Interviewer: A phenylalanine sits just ahead of a tryptophan in this site on formate dehydrogenase from Gammaproteobacteria. How does the nanobody meet it?

Target sequence: MKVSESSVEHLVKMANQIVANVPAITPEARIENAAAHMKRFWTPVMTAKLKEHASHGAGELSPEAVRAVGLV

Starting nanobody: QVQLQESGGGLVQAGGSLRLSCAASGSILSDNLAGWYRQAPGKEREFVATIDLFGDTDYADSVKGRFTISRDNAKNTVYLQMNSLKPEDTAVYYCAVWNPLPPFGGDDYYYWGQGTQVTVSS

In silico complex, binder last:
Amino acid sequence: MKVSESSVEHLVKMANQIVANVPAITPEARIENAAAHMKRFWTPVMTAKLKEHASHGAGELSPEAVRAVGLV
Amino acid sequence: QVQLQESGGGLVQAGGSLRLSCAASGSILSDNLAGWYRQAPGKEREFVATIDLFGDTDYADSVKGRFTISRDNAKNTVYLQMNSLKPEDTAVYYCAVWNPLPPFGGDDYYYWGQGTQVTVSS
Repeated sequence: MKVSESSVEHLVKMANQIVANVPAITPEARIENAAAHMKRFWTPVMTAKLKEHASHGAGELSPEAVRAVGLV
Repeated sequence: QVQLQESGGGLVQAGGSLRLSCAASGSILSDNLAGWYRQAPGKEREFVATIDLFGDTDYADSVKGRFTISRDNAKNTVYLQMNSLKPEDTAVYYCAVWNPLPPFGGDDYYYWGQGTQVTVSS
């Protein structure tokens, strides 16, 4: 059991939370809006870490979060 | 409501050092990203440095190796240590703080200070 969460684990949780909660009319718009949020508010270091993680398998990313990361 | 107050700017000779501080009101710094930006007269505001909530940093190429961003969450303060200053570093320096998650209720996530002047003389 980890005493603290790794940065990648934290980024995964945040990406899932963004996709689940960003306002949107359609599922496609929700994915696009989540990606736009990450492009605007995350640093290149944060986005690079999450994209690298996703390239080795989605792990704990939701299917919609995987799609959003692909647009970042 | 977050308010940001920069300090530490001033006039310094080329090769000198300055340490900028950005004090944030309301204890939200630990949940946010922070950064420094600068704007010289007649130019667009440009990125200088960021620090994320994990302590990872990123720098503009023009300042890499000379500037160091850090933060002290207990003091709710972000710092920019600027070493080996050049006349090209002359600008108004702005602190920014923003949230990596949406507000889900519509409030603005980006907070800016009013800026502090740094002037590097040759």

Designer: That is the target's Phe41, touched by the binder's CDR3 loop through Trp98, Tyr109 and Tyr110, numbering sequentially along each chain. Every structure and binding effect here is computed, not measured. Each round is compared with the template, the best design so far.

Interviewer: What does F54P do in CDR2?

Designer: It underperforms in silico. Binder Phe54 lies against the target's Ser7, His10 and Leu11, and with proline no reliable pose emerges. Proline probably cannot cover that stretch of helix, and it constrains the loop.

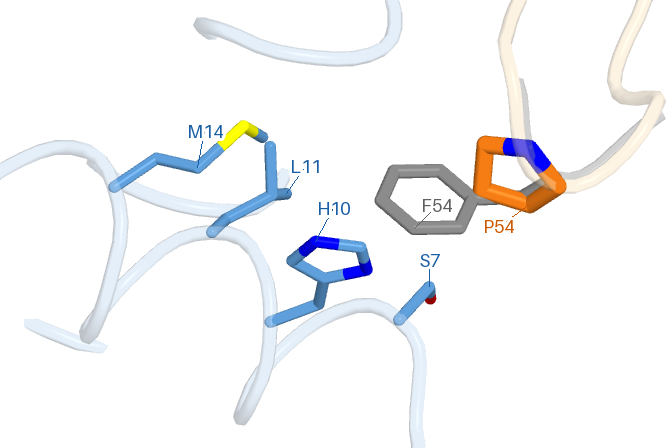
F54P overlaid on the template pose near target Ser7, His10 and Leu11, with the old side chain gray, the new one orange and target residues blue. Only one of the repeated predictions is pictured each time, with dashes for its possible hydrogen bonds; the text counts only contacts that most of the models share.

Interviewer: And D52S/P100Y, in CDR2 and CDR3?

Designer: The pair is predicted to be damaging, leaving the binding mode uncertain. In the template, Asp52 touches target Met46, while Pro100 meets Met14 and hydrogen-bonds through its backbone to His37 and Trp42. Tyrosine may disturb that arrangement, but either mutation could be responsible.

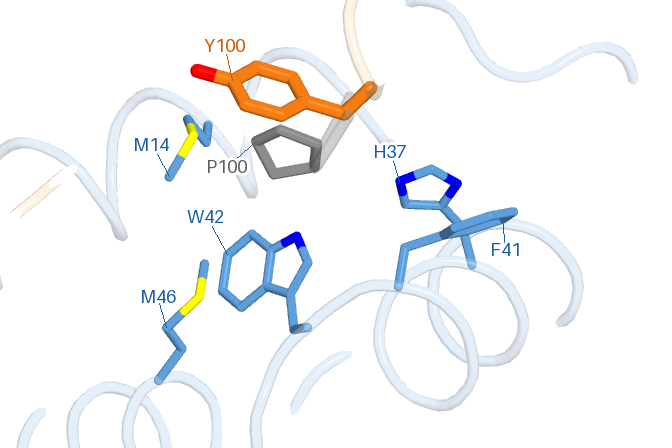
P100Y overlaid on the template pose near target Met14, His37 and Trp42.

Interviewer: What about L33V in CDR1?

Designer: It outperforms the template in silico and replaces it. Leucine touched target Thr43 and Met46. The shorter valine keeps Thr43, while the binder's Leu53 and Pro100 pick up Met46. Trimming the side chain may let neighboring loops settle closer.

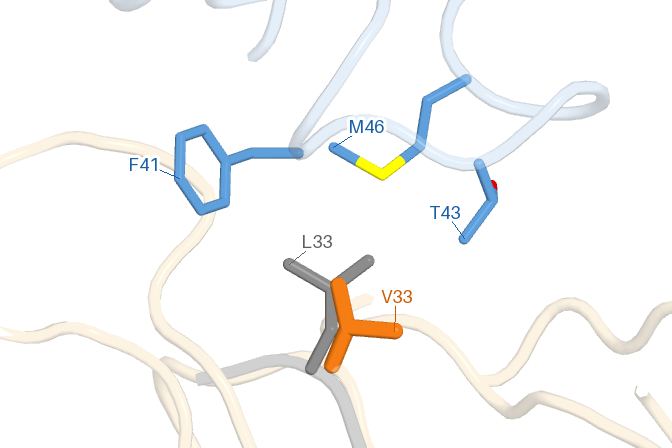
L33V beside target Phe41, Thr43 and Met46.

Interviewer: How does F54Y fare?

Designer: It is predicted to be severely damaging. Tyrosine adds only a hydroxyl to the ring that covered target Ser7, His10 and Leu11, yet no dependable pose remains. The hydroxyl may lack room or a hydrogen-bond partner there.

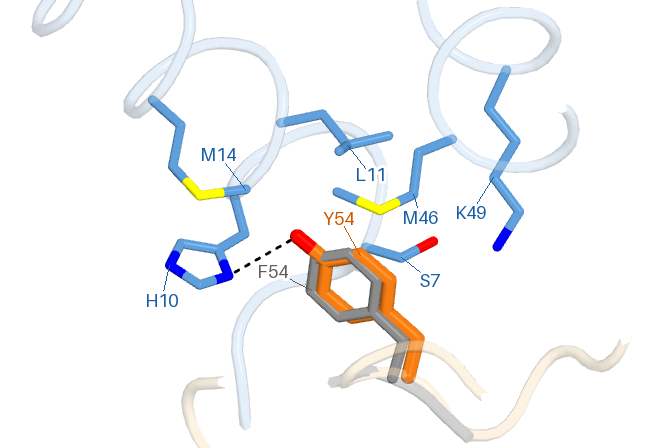
F54Y with target Ser7, His10, Leu11 and Met14.

Interviewer: What comes of D58F/P103I, in CDR2 and CDR3?

Designer: This is predicted to be advantageous, and both mutations carry forward. Asp58 only grazed target Pro44 and Val45, whereas phenylalanine rests against both, a sensible match for nonpolar side chains. Position 103 has no consistent target contact before or after. That points toward Phe58, though neither mutation is tested alone.

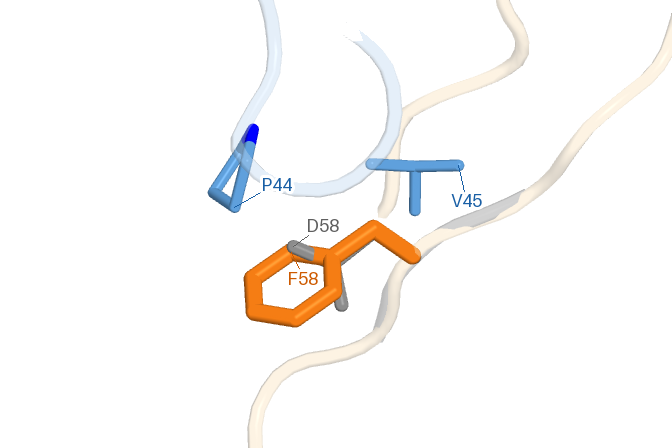
D58F beside target Pro44 and Val45.

Interviewer: And the CDR2 neighbors, D52L/L53F?

Designer: They underperform badly in silico. Both original residues touch target Met46, and the variant cannot be placed with confidence. Methionine generally welcomes hydrophobic partners, so the trouble could be crowding, or losing an aspartate that supports the loop.

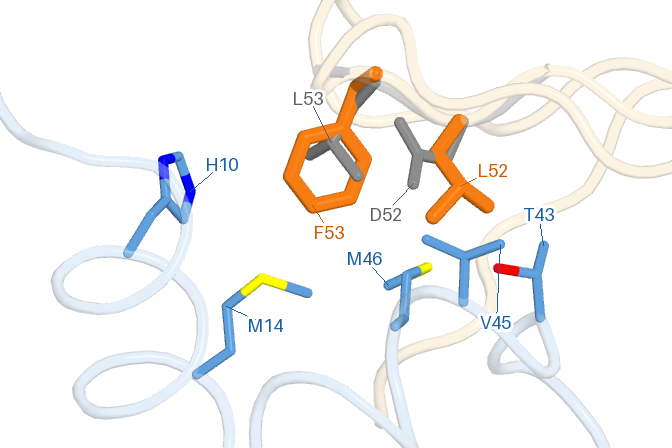
D52L/L53F overlaid on the template pose near target Thr43, Val45 and Met46.

Interviewer: What about T50Q/D56Y, also in CDR2?

Designer: The prediction is strongly damaging, with no trustworthy pose. Thr50 merely brushed target Thr43, but Asp56 touched Val45 and formed a salt bridge with Lys49. Tyrosine cannot supply that charge, and the longer glutamine might add crowding.

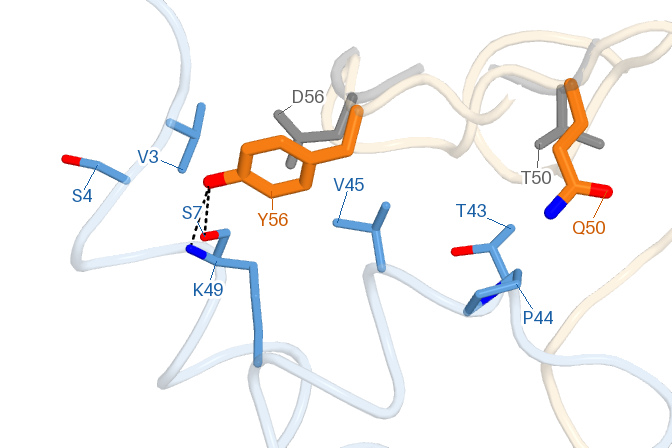
T50Q/D56Y with target Thr43, Val45 and Lys49.

Interviewer: How about F54L/D108Y?

Designer: It underperforms by a wide margin in silico, and the pose is unresolved. The binder gives up its ring against target Ser7, His10 and Leu11, along with CDR3's Asp108, which paired with Arg40 and touched Phe41. Either loss could matter.

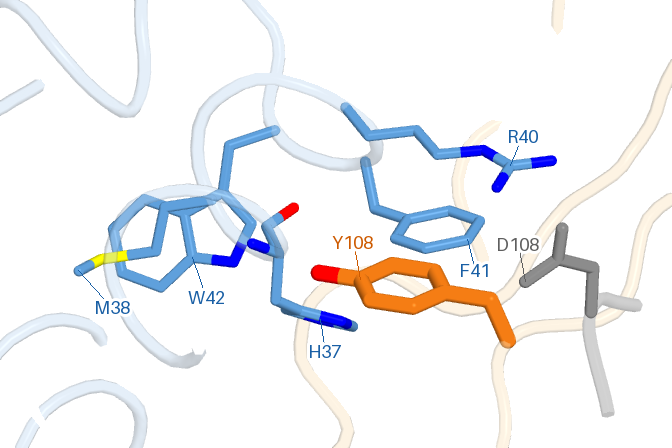
D108Y overlaid on the template pose near target Arg40 and Phe41.

Interviewer: What happens with W98Y/P102T in CDR3?

Designer: These mutations are predicted to be damaging. Tyr98 still touches target Phe41 but lacks tryptophan's hydrogen bond to its backbone. Pro102 sat against Ile18 and His37, whereas threonine only skims His37. The binder's Asp108 also leaves Phe41, and Ile103 gaining Val22 apparently cannot compensate.

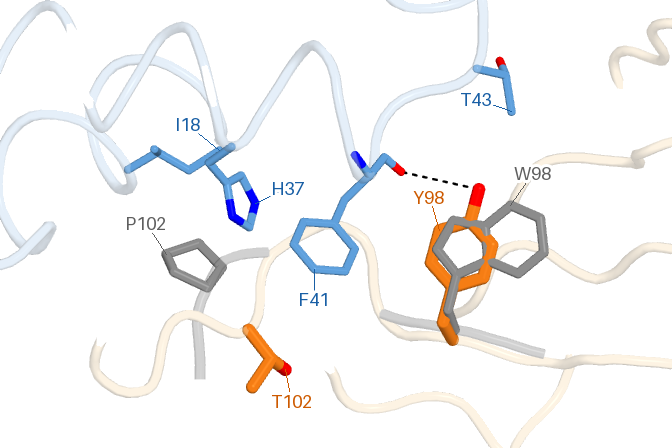
W98Y/P102T with target Ile18, His37 and Phe41.

Interviewer: And V33A/L101F, in CDR1 and CDR3?

Designer: In silico it underperforms heavily, with no credible pose. In this template, Val33 lightly touches target Phe41, Thr43 and Met46, and Leu101 lies against Met14 and Ile18. One side chain shrinks as the other grows, and this round cannot separate their effects.

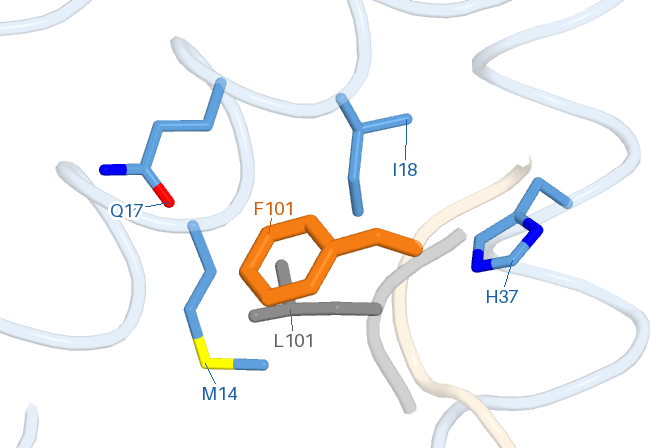
L101F near target Met14, Gln17, Ile18 and His37.

Interviewer: What about L101F/P102V?

Designer: That combination outperforms in silico and becomes the template. Where leucine touched target Met14 and Ile18, Phe101 reaches His10, Leu11, Met14, Trp42 and Met46, a largely hydrophobic cluster suited to an aromatic ring. Val102 gives up proline's Ile18 contact and barely reaches His37, but the binder's Ile103 now covers Ile18, Asn21 and Val22.

Some contacts go: binder Leu53 leaves Met46, Pro100 leaves Met14 and Asp108 leaves Phe41. Removing proline may let CDR3 rearrange around the ring, so the credit belongs to the pair.

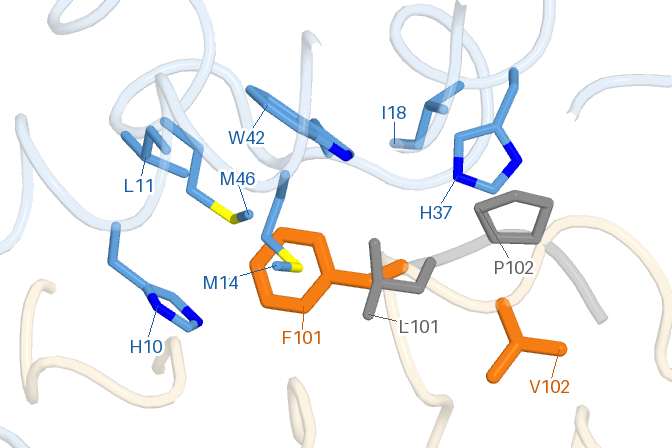
L101F/P102V among target His10, Leu11, Met14, Ile18, Trp42 and Met46.

Interviewer: What does D52N do?

Designer: It is predicted to be highly damaging. Asparagine is about the size of the aspartate that touches target Met46, yet the pose is no longer reliable. That contact doesn't explain the result; perhaps the carboxylate helps organize the binder's loops.

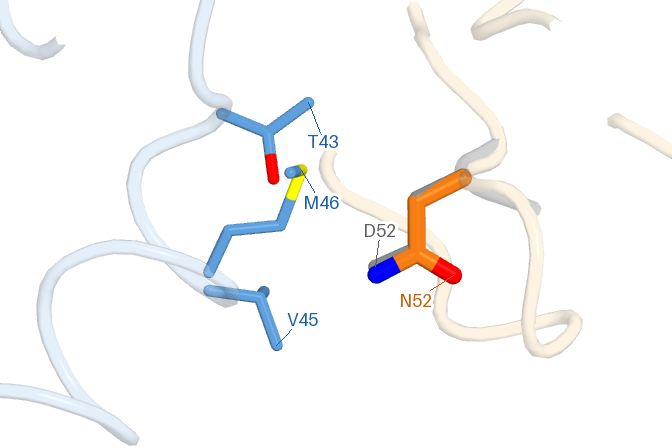
D52N overlaid on the template pose near target Thr43, Val45 and Met46.

Interviewer: And V102N/F104M in CDR3?

Designer: This is predicted to be tolerated, about level with the template, which stays. Asn102 grazes target His37 just as valine did. Phe104 rested on Pro23, while methionine only brushes Asn21 and Pro23. Both positions seem peripheral in this arrangement.

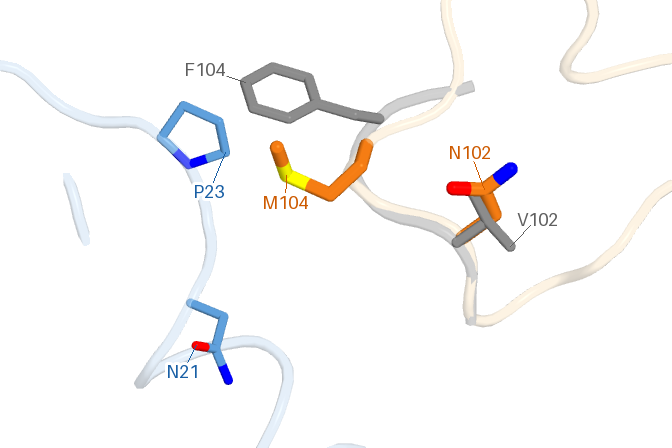
V102N/F104M with target Asn21 and Pro23.

Interviewer: What about Y110V, in the same loop?

Designer: The mutation is predicted to be advantageous and joins the template. Tyrosine lay against target Phe41, which valine hardly reaches, so contacts don't account for the gain. The smaller side chain may suit the base of CDR3 better.

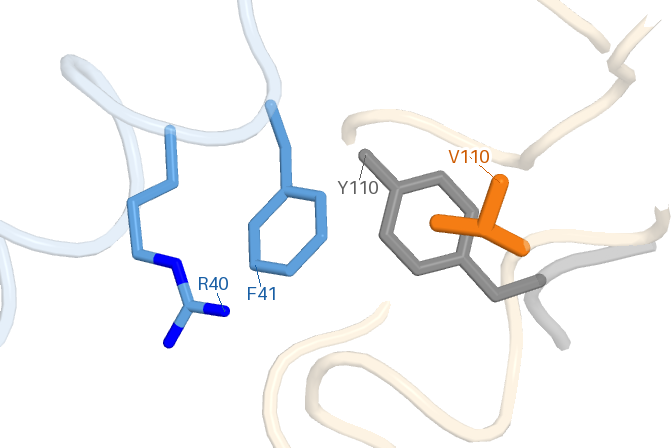
Y110V near target Arg40 and Phe41.

Interviewer: How does F58L/P100E fare?

Designer: It underperforms sharply in silico and yields no convincing pose. Phe58 covered target Pro44 and Val45, while Pro100 touched Met46 and made backbone hydrogen bonds to His37 and Trp42. Leucine offers less surface, and glutamate brings charge to a nonpolar spot while loosening the backbone. Both may contribute.

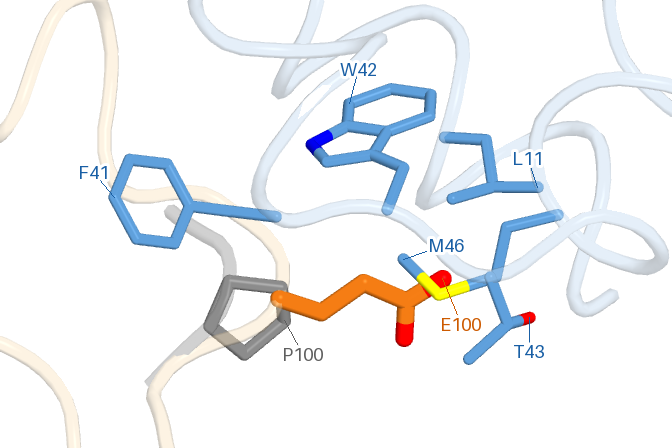
P100E overlaid on the template pose near target Phe41, Trp42 and Met46.

Interviewer: And W98E?

Designer: Here the prediction is very damaging, with the binder's placement uncertain. Tryptophan both lies against target Phe41 and hydrogen-bonds to its backbone. Glutamate has neither the ring nor the indole's hydrogen-bond donor, which plausibly explains the loss.

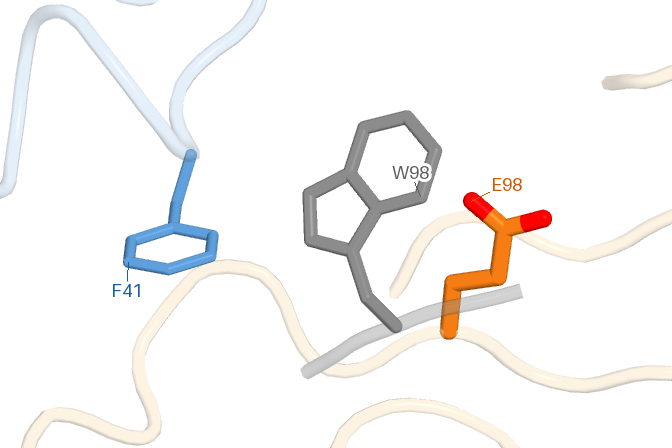
W98E beside target Phe41.

Interviewer: What does V33A do alone?

Designer: It greatly underperforms in silico. Valine sits against target Thr43, and alanine scarcely reaches it. With leucine also behind valine, this position appears to need an intermediate size. Alanine may also explain the V33A/L101F result.

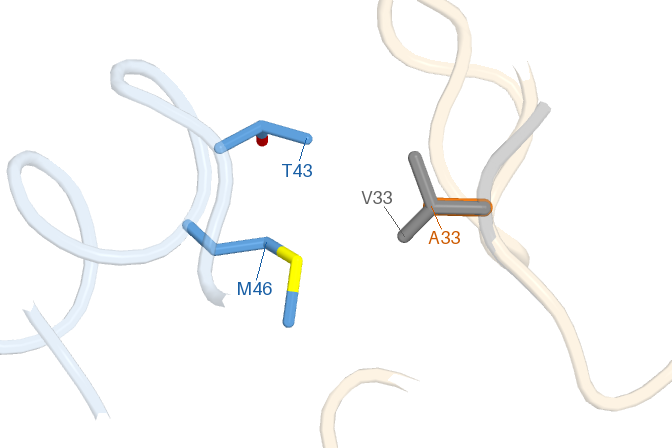
V33A near target Thr43 and Met46.

Interviewer: Which design comes out best overall?

Designer: The one carrying L33V/D58F/L101F/P102V/P103I/Y110V. It far outperforms the start in silico, with a confidently modelled interface.

Its sequence is: QVQLQESGGGLVQAGGSLRLSCAASGSILSDNVAGWYRQAPGKEREFVATIDLFGDTFYADSVKGRFTISRDNAKNTVYLQMNSLKPEDTAVYYCAVWNPFVIFGGDDYVYWGQGTQVTVSS

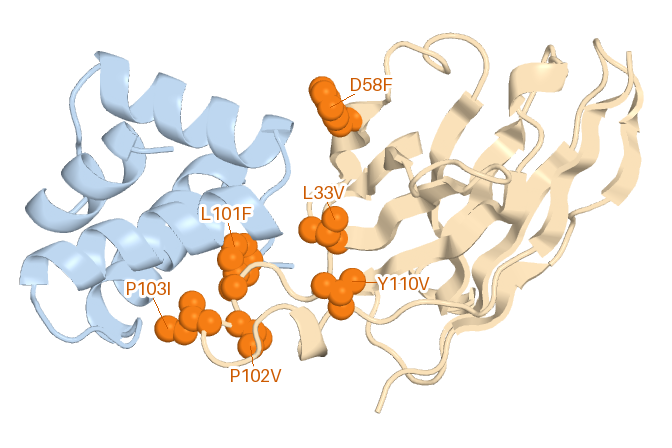
The whole final complex, with the target pale blue, the binder pale orange and side chains that differ from the start as orange spheres.

Interviewer: So what does this target want from a binder?

Designer: The predictions favor well-fitted hydrophobic side chains with a few polar anchors. In CDR3, that means Trp98 on target Phe41, Pro100 bonding through its backbone to His37 and Trp42, Phe101 in the cluster around Met14, and Ile103 along Ile18, Asn21, Val22 and His37. In CDR2, they favor Phe54 on the target's Ser7, His10 and Leu11, Phe58 on Pro44 and Val45, and Asp52 beside Met46. CDR1's Val33 fits against target Thr43.

Binder aspartates meet the target's positive charges: Asp56 pairs with Lys49 and, in the final model, Asp107 with Arg40. Binder positions 102 and 104 look more permissive, and 110 does better with valine than tyrosine.

The predictions argue against glutamate at 98, alanine at 33, proline or tyrosine at 54, and even asparagine at 52. Replacing Pro100 or Asp56 also looks risky, though that evidence comes only from paired mutations.